The target is phosphoserine phosphatase 1 from Planctomycetaceae, or possibly one domain of it. The site in question combines strands from near both ends of the chain, the end of a helix with its adjoining loop, and the C-terminal tail.

Target sequence: MASILLIHPGCTDYDEQRRIQGRLDLPLSDKGEHQADDLAEMLADAPLEVIYCGPCESARMTADRIAERLDISVVELSGLSNVDQGLWQGMKLEDLQRKNPHVFKQYQETPESICPPEGELAADAKKRIQKSVNKILKGKSPCAIVVPEPLASLIACSLKSERLEFALLNKADKCKDFVEVIRDDDSVFADEEFVTPPASPK

The starting design is a 75-residue minibinder: MRYSIGDGMSVEELKEELEKAVDEVLSMGYITPEERESILKDGDIPESFSEEEKKKSILFALFLAQLILKIRSRQ

In silico complex, binder last:
């Protein structure tokens, strides 16, 4: 059984401004650096074997802070690049919601049914991360995965075999809100080679 | 890195420690009965798993209980 902590990076300036970041690569803000230090302290006794991170700078900086505190390795997985949100990148979330409320709601609730202009389809992003998710599931456990939203939503969906919904902003306030615990469902991860997909309507 | 928790303990001893830790957190009101059942389910590991895998899973559940205590007691 895999035991995974799914962790949001500390804030970038875009997170503080409530702007869609997607594939744009920003460092931690000053607040974000303090959040990464607080996460490392909160997780100081975690029995993690390894930390995986996406390639973006905020995820790497956050993963490095935690790994240094725990004296464990960080493994960067290039396949864990965030969802490319195209022309929405850089926009304030409030402006997208105000200008296109139906599109905004549809992207959160049924992200596979719509794509940001010049962006990446959620279904394609889910497919491309699958190799990285499989590698993590075959790796040492317990582990952590440090990635921003909406990629974290995709990873959670893949691991739990649940319906995909997007959280479009990283949580920015309290360190307890930065960590999601994903525990194995006996039907999903027991003896990987025999797992049957859940029955679903087409 | 800590090496003290779990050293030399059997799977059964670790399960007892998990139940004690979770029940303490419950009695303090930091978790719901539903959360208690969810955490304890992590310690109910199929017999087909190796001793090492069973111990790791129980230790993670213990860490989870301690993390919840740490986070929620600060309120």
């Amino acid at each position: 059984m895999a035991s995974i902590l799914l962790i949001h990076p500390g804030c970038t300036d875009y997170d503080e401004q409530r702007r869609i970041q997607g594939r744009l690569d920003l460092p931690l803000s000053d607040k974000g650096e303090h959040q990464a230090d607080d996460l490392a302290e909160m997780l100081a006794d975690a029995p993690l074997e390894v930390i995986y991170c996406g390639p973006c700078e905020s995820a790497r900086m956050t993963a490095d802070r935690i790994a240094e505190r725990l004296d464990i390795s960080v493994v960067e997985l290039s396949g864990l690049s965030n969802v490319d949100q195209g022309l929405w990148q850089g926009m304030k979330l409030e402006d997208l919601q105000r200008k296109n409320p139906h599109v905004f709601k549809q992207y959160q609730e049924t992200p596979e049914s719509i794509c940001p202009p010049e962006g990446e389809l959620a279904a394609d992003a889910k497919k491309r991360i699958q190799k990285s998710v499989n590698k993590i599931l075959k790796g040492k456990s317990p582990c952590a995965i440090v990635v921003p939203e909406p990629l974290a939503s995709l990873i959670a969906c893949s691991l739990k075999s649940e319906r995909l919904e997007f959280a479009l902003l990283n949580k920015a306030d309290k360190c307890k809100d930065f960590v999601e615990v994903i525990r194995d469902d006996d039907s999903v991860f027991a003896d990987e080679e025999f797992v049957t997909p859940p029955a679903s309507p087409k | 890195m800590r090496y003290s928790i779990g050293d030399g303990m059997s799977v059964e001893e670790l399960k007892e420690e998990l139940e004690k830790a979770v029940d303490e957190v419950l009695s303090m009101g930091y978790i719901t009965p539903e959360e208690r059942e969810s955490i304890l389910k992590d310690g109910d590991i199929p017999e087909s798993f190796s001793e090492e895998e069973k111990k790791k899973s129980i230790l993670f559940a213990l860490f989870l209980a301690q993390l919840i205590l740490k986070i929620r007691s600060r309120q």

Nothing here was measured: every structure and every outcome is a computed prediction. Each design is compared with the incumbent, the best one so far. Mutations are always in the binder, and target residues are identified as such.

The first mutation is D42F, in the binder's second helix. The starting design has no reliable placement on the target, so D42 has no known partners. Computed binding goes up sharply, and this design becomes the incumbent. F42 rests against target S3, V181, I182 and R183. A phenyl ring probably suits this patch because it covers nonpolar surface without the cost of pulling a carboxylate out of water.

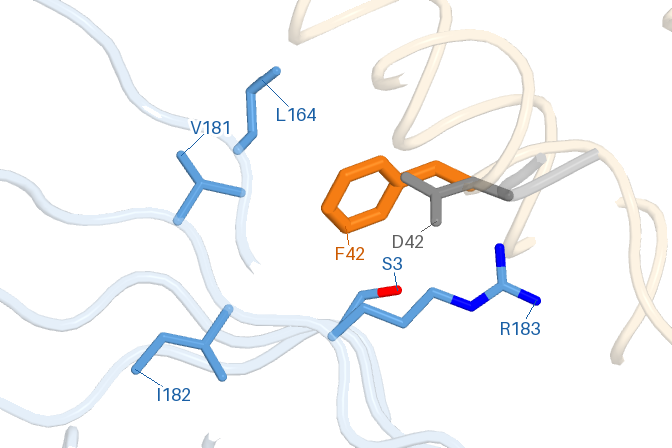
D42F beside target S3, V181, I182 and R183, with the old side chain gray, the new one orange and target residues blue, as in the other close-ups. Throughout, dashed lines are the polar contacts of just the one model drawn; the description keeps to bonds found in a majority of the models.

I45L/P46F/R72L/Q75N alters two loop residues that lie against target M1, along with R72, which has no stable partner, and Q75, which grazes target K176. It scores far below the incumbent. The binder moves, L45 leaves M1, F46 only brushes it, and binder F60 loses target P47. The proline may have been shaping the loop, but any of the four changes could contribute.

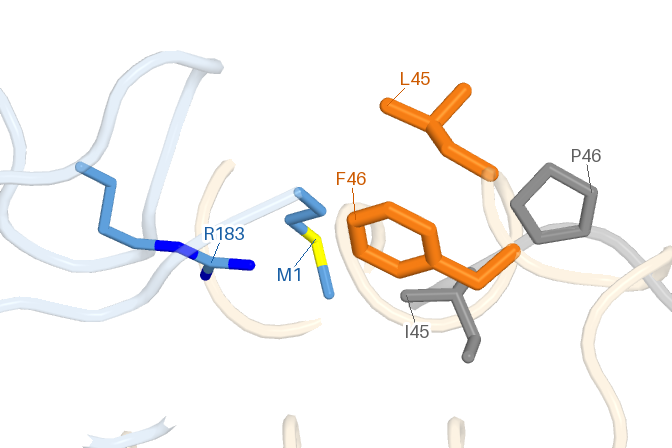
I45L/P46F near target M1 and R183, with the old binder overlaid on the new pose.

I39L swaps isomers at a second-helix position with no consistent target contact. It is predicted to be neutral and is not kept. Although the pose shifts, leucine finds no partner either.

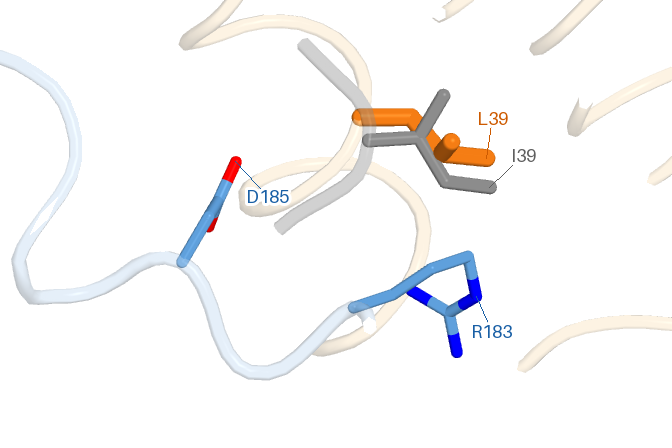
I39L near target R183 and D185, with the old binder overlaid on the new pose.

F42N puts a small amide in place of the ring that covers target S3 and V181 through R183. Predicted affinity is lower. Asparagine only skims target S3 and I182, which suggests that the position needs nonpolar bulk and that removing the original charge is not enough.

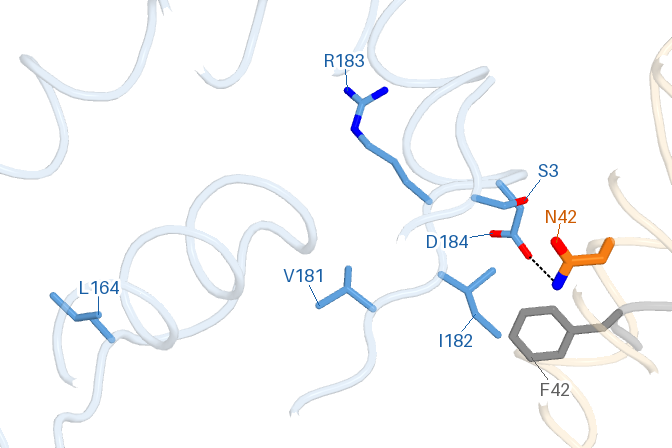
F42N with target S3, V181, I182 and R183.

In the third helix, F60 sits against target S3, L5, P47, P142 and V181, and F60G removes its side chain. Computed binding goes down steeply, leaving no dependable pose. Glycine probably leaves this largely nonpolar surface uncovered, and it also tends to destabilize helices.

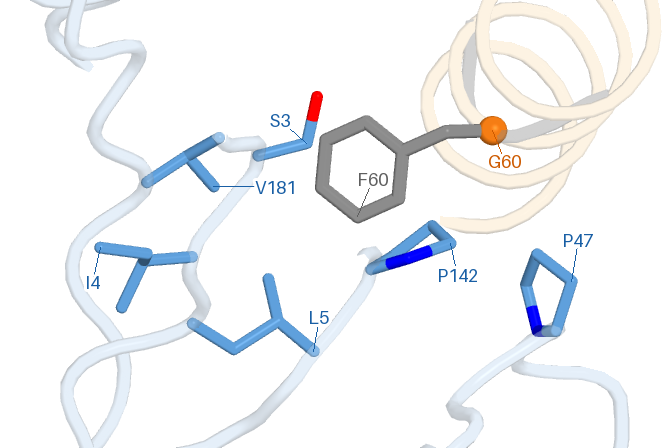
F60G overlaid on the earlier pose, among target S3, L5, P47, P142 and V181.

F60Y adds a hydroxyl to the same ring, in the same surroundings. The mutation is predicted to be strongly deleterious. Tyrosine keeps the other neighbors but loses target V181. Perhaps the polar tip is poorly accommodated, though so small a change in contacts hardly explains the size of the drop.

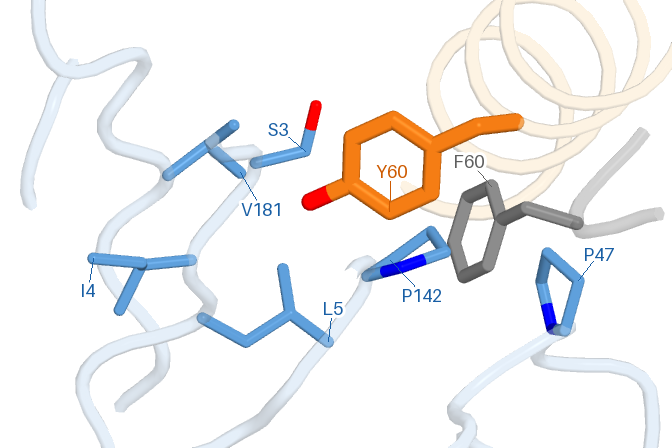
F60Y among target S3, L5, P47, P142 and V181.

F42D/D44E/F63H/R72L changes the ring at 42, a loop residue with a backbone hydrogen bond to target R183, a ring lying on target D45, A46 and P47, and the unpartnered R72. The design scores far below the incumbent and cannot be placed with confidence. Undoing D42F could account for that, so little can be said about the other three.

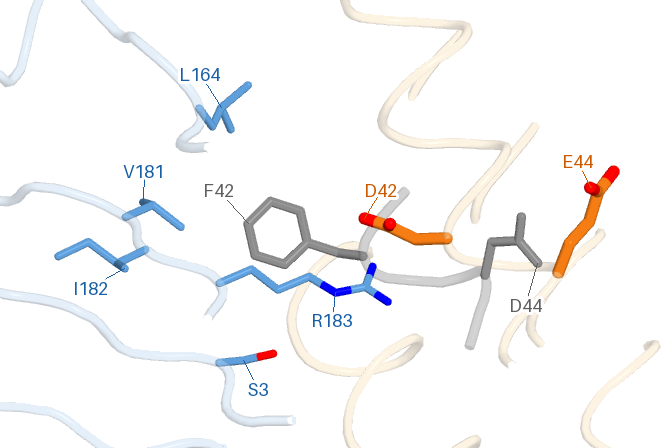
F42D/D44E overlaid on the earlier pose, near target S3, V181, I182 and R183.

S57E lengthens a third-helix residue that has no regular contact with the target. Computed binding goes up, making this the new incumbent. E57 hydrogen bonds to target S3 and S141, and in the adjusted pose binder F42 gains a backbone hydrogen bond to target R183. Glutamate seems to reach polar partners that serine is too short for.

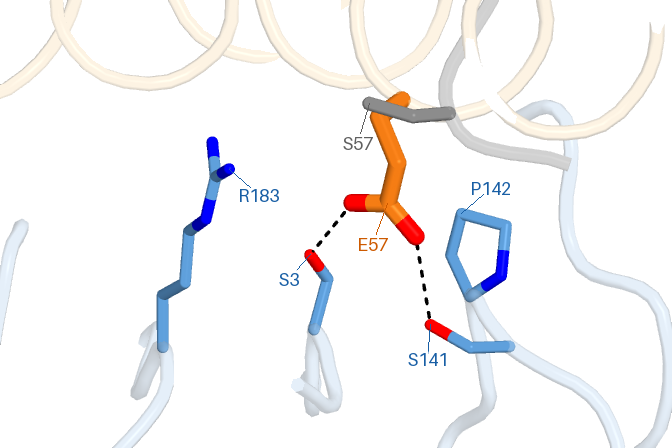
S57E with target S3, S141, P142 and R183.

L67M offers a more flexible side chain where leucine meets target M42. The predicted effect is neutral, and leucine stays. Methionine touches the same residue, so either nonpolar chain appears to serve.

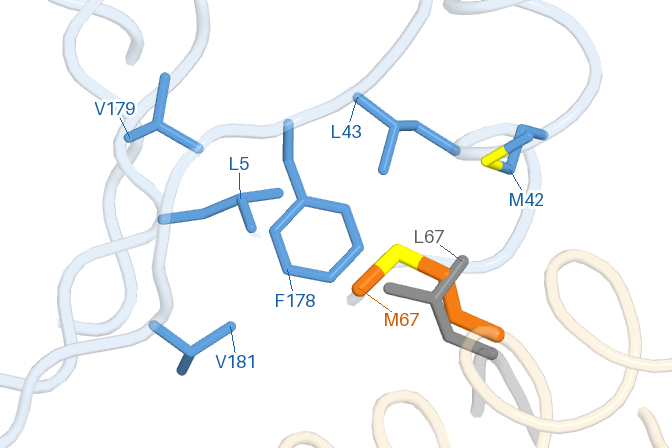
L67M near target M42, L43 and V181.

In R2Y/S38T/F60K/I68S, three of the original residues make only glancing contacts: R2 with target D45 and L70, S38 with target V188, and I68 with target F189. F60 is seated on target S3, P47, P142 and V181. Predicted affinity is much lower, and no credible pose remains. Given the earlier results at 60, the charged lysine is the likeliest cause, though it is not tested alone.

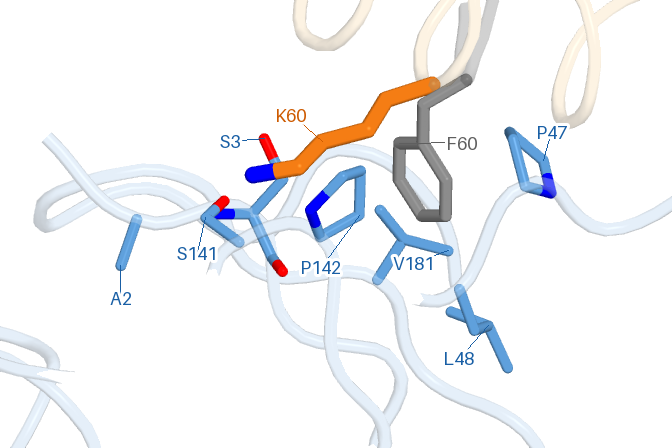
F60K overlaid on the earlier pose, among target S3, P47, P142 and V181.

S38A/F42D/I45P/K70R replaces F42, which leans on target V181 and R183, and three residues that lightly touch the target: S38 at V188, I45 at R183, and K70 at E41 and M42. Computed binding goes down a long way. D42 forms a salt bridge with target R183 but sits near the like charge of target D186. R70 pairs with target D45, while binder E57 loses its bond to target S3. The new salt bridges apparently cannot make up for the lost packing and hydrogen bonds.

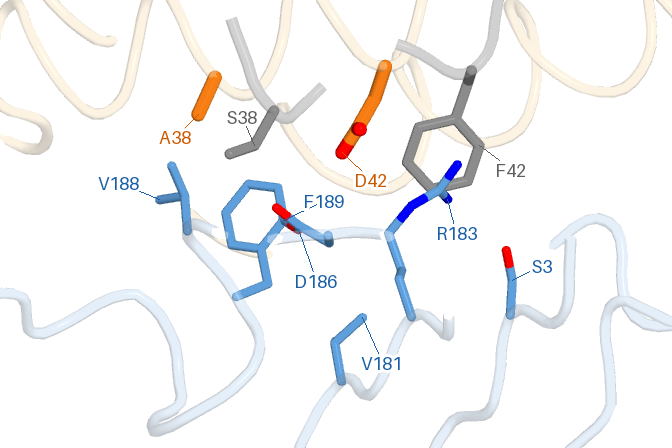
F42D/S38A near target V181, R183, D186 and V188.

R74S shortens an arginine that forms a salt bridge with target D177. It scores about level with the incumbent and is not adopted. Serine makes no lasting contact, so that bridge probably adds little, as is common for charge pairs exposed to water.

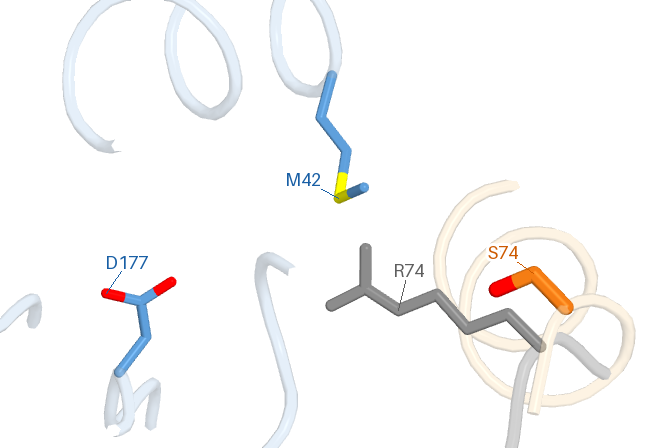
R74S with target M42 and D177.

E19K/I39L/I45L/L59A changes E19, which has no target partner, and three residues that just graze target V188, R183 and P47, respectively. The set is predicted to be beneficial, and all four mutations enter the incumbent. L39 and binder S38 now press on target V188, and binder I71 reaches target F194, while K19 remains unpartnered and L45 and A59 stay marginal. Better packing along the target's C-terminal stretch may be the reason. No single mutation can take the credit, and I39L alone was neutral in an earlier background.

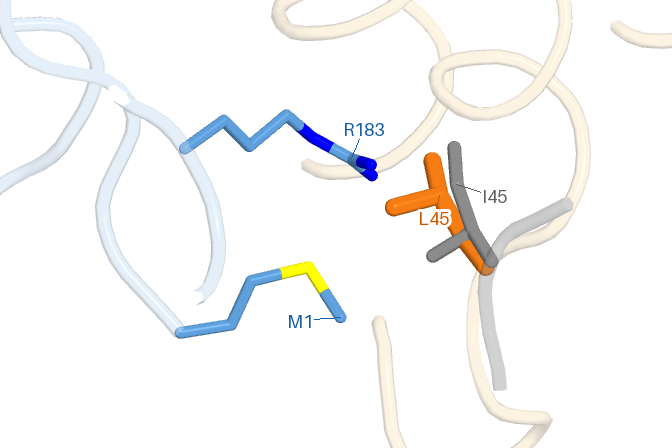
I45L with target M1 and R183.

K41W places a large ring at a position that has a backbone hydrogen bond to target R183. Predicted affinity is far lower. The bond disappears, tryptophan merely brushes target R183, D185 and D186, and binder S38 and F42 come off target V188. The substitution seems to unseat the second helix.

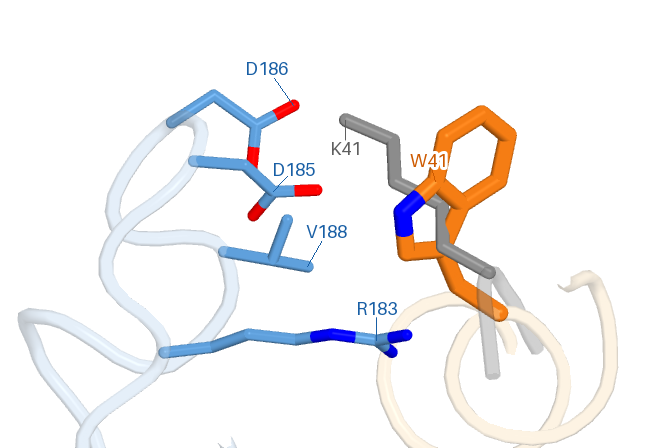
K41W near target R183, D185, D186 and V188.

L39W/E57Y/L67I/R74F alters four engaged residues. L39 touches target V188, E57 bonds to target S3 and S141, and L67 lies on target M42 and F194. R74 now hydrogen bonds to the backbone of target E193 and F194 and rests on target P197. The design scores far below the incumbent, with no trustworthy pose. Crowding and lost hydrogen bonds are both plausible, but cannot be separated.

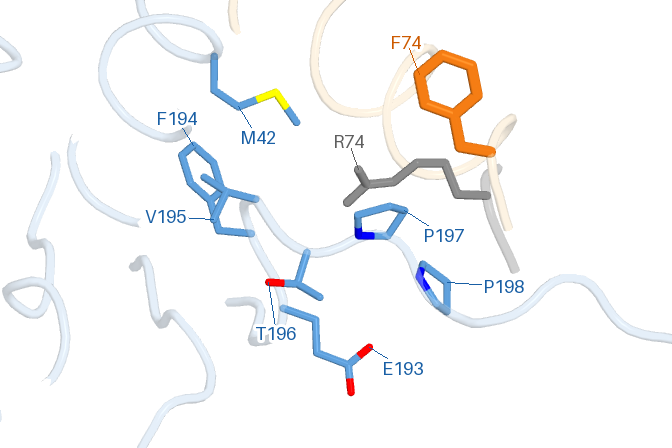
R74F overlaid on the earlier pose, near target E193, F194 and P197.

K41E reverses the charge at the position with the backbone bond to target R183. Computed binding goes down. As with tryptophan, the bond is lost, and only a faint contact with R183 remains. Repulsion from target D186 might contribute, but the common thread seems to be a disturbed backbone fit, which the contacts do not fully explain.

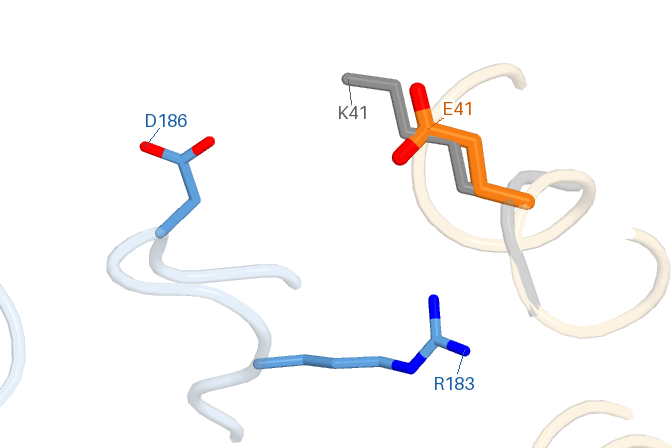
K41E with target R183 and D186.

F42N/A59L/F63Y/L64F involves F42 on target R183 and V188, A59 at the edge of target P47, F63 on target L43 and D45 through P47, and L64 on target V181 and F189. The combination is predicted to be highly deleterious. N42 loses most of its contact, Y63 gains a hydrogen bond to the backbone of target A46 but leaves L43, and F64 moves to target L5. F42N already scored lower alone, and the shifted packing may add to that.

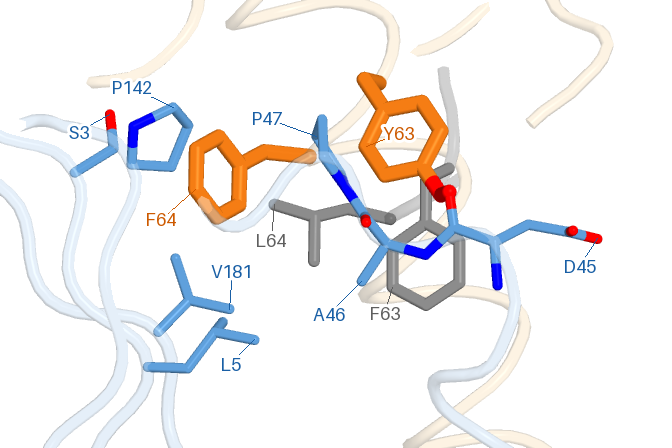
F63Y/L64F near target L5, D45, A46, P47 and V181.

In E35D/L64Q/I68R/R72E, E35 grazes target V188 and F189, L64 and I68 both cover F189, and R72 forms a salt bridge with target D191. It scores below the incumbent. Q64 keeps target V181 and hydrogen bonds to target R183, but neither it nor R68 holds F189, and the D191 bridge is gone. Polar side chains are probably a poor match for that aromatic surface, though the charge reversal may matter too.

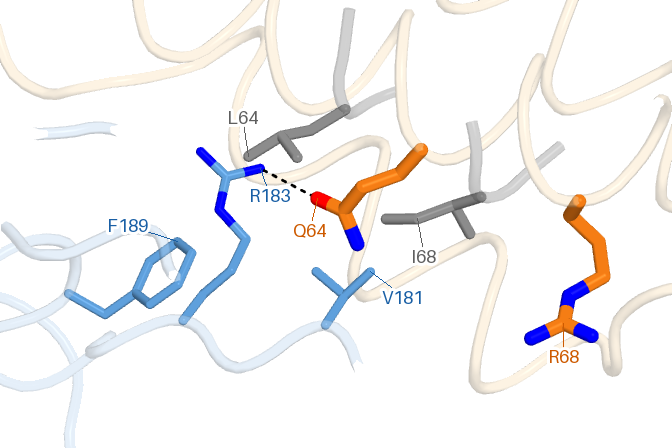
L64Q/I68R with target V181, R183 and F189.

The best design overall carries E19K/I39L/D42F/I45L/S57E/L59A. It scores far above the start and has a confidently predicted interface: MRYSIGDGMSVEELKEELKKAVDEVLSMGYITPEERESLLKFGDLPESFSEEEKKKEIAFALFLAQLILKIRSRQ

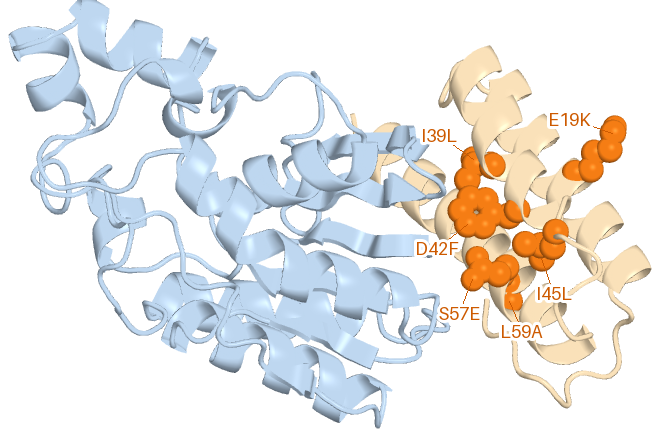
The final complex, with the target pale blue, the binder pale orange and side chains that differ from the start as orange spheres.

For this target, the predictions favor a nonpolar face built from the binder's second and third helices. The clearest preferences are phenylalanine at 42, against target R183 and V188, and at 60, against target S3, P47, L48 and P142. Binder F63, L64, L67, I68 and I71 extend that face over target M42, L43, V181, F189 and F194, with L39 on target V188 and P46 and F49 on target M1. Most of these supporting residues were changed only in groups or not at all, so their individual needs are less certain, though 67 tolerates methionine.

Among polar residues, the predictions favor glutamate at 57, reaching target S3 and S141, and lysine at 41, which preserves the backbone bond to target R183. They argue against small polar residues at 42, glycine or even tyrosine at 60, tryptophan or glutamate at 41, and giving up nonpolar packing in exchange for extra salt bridges.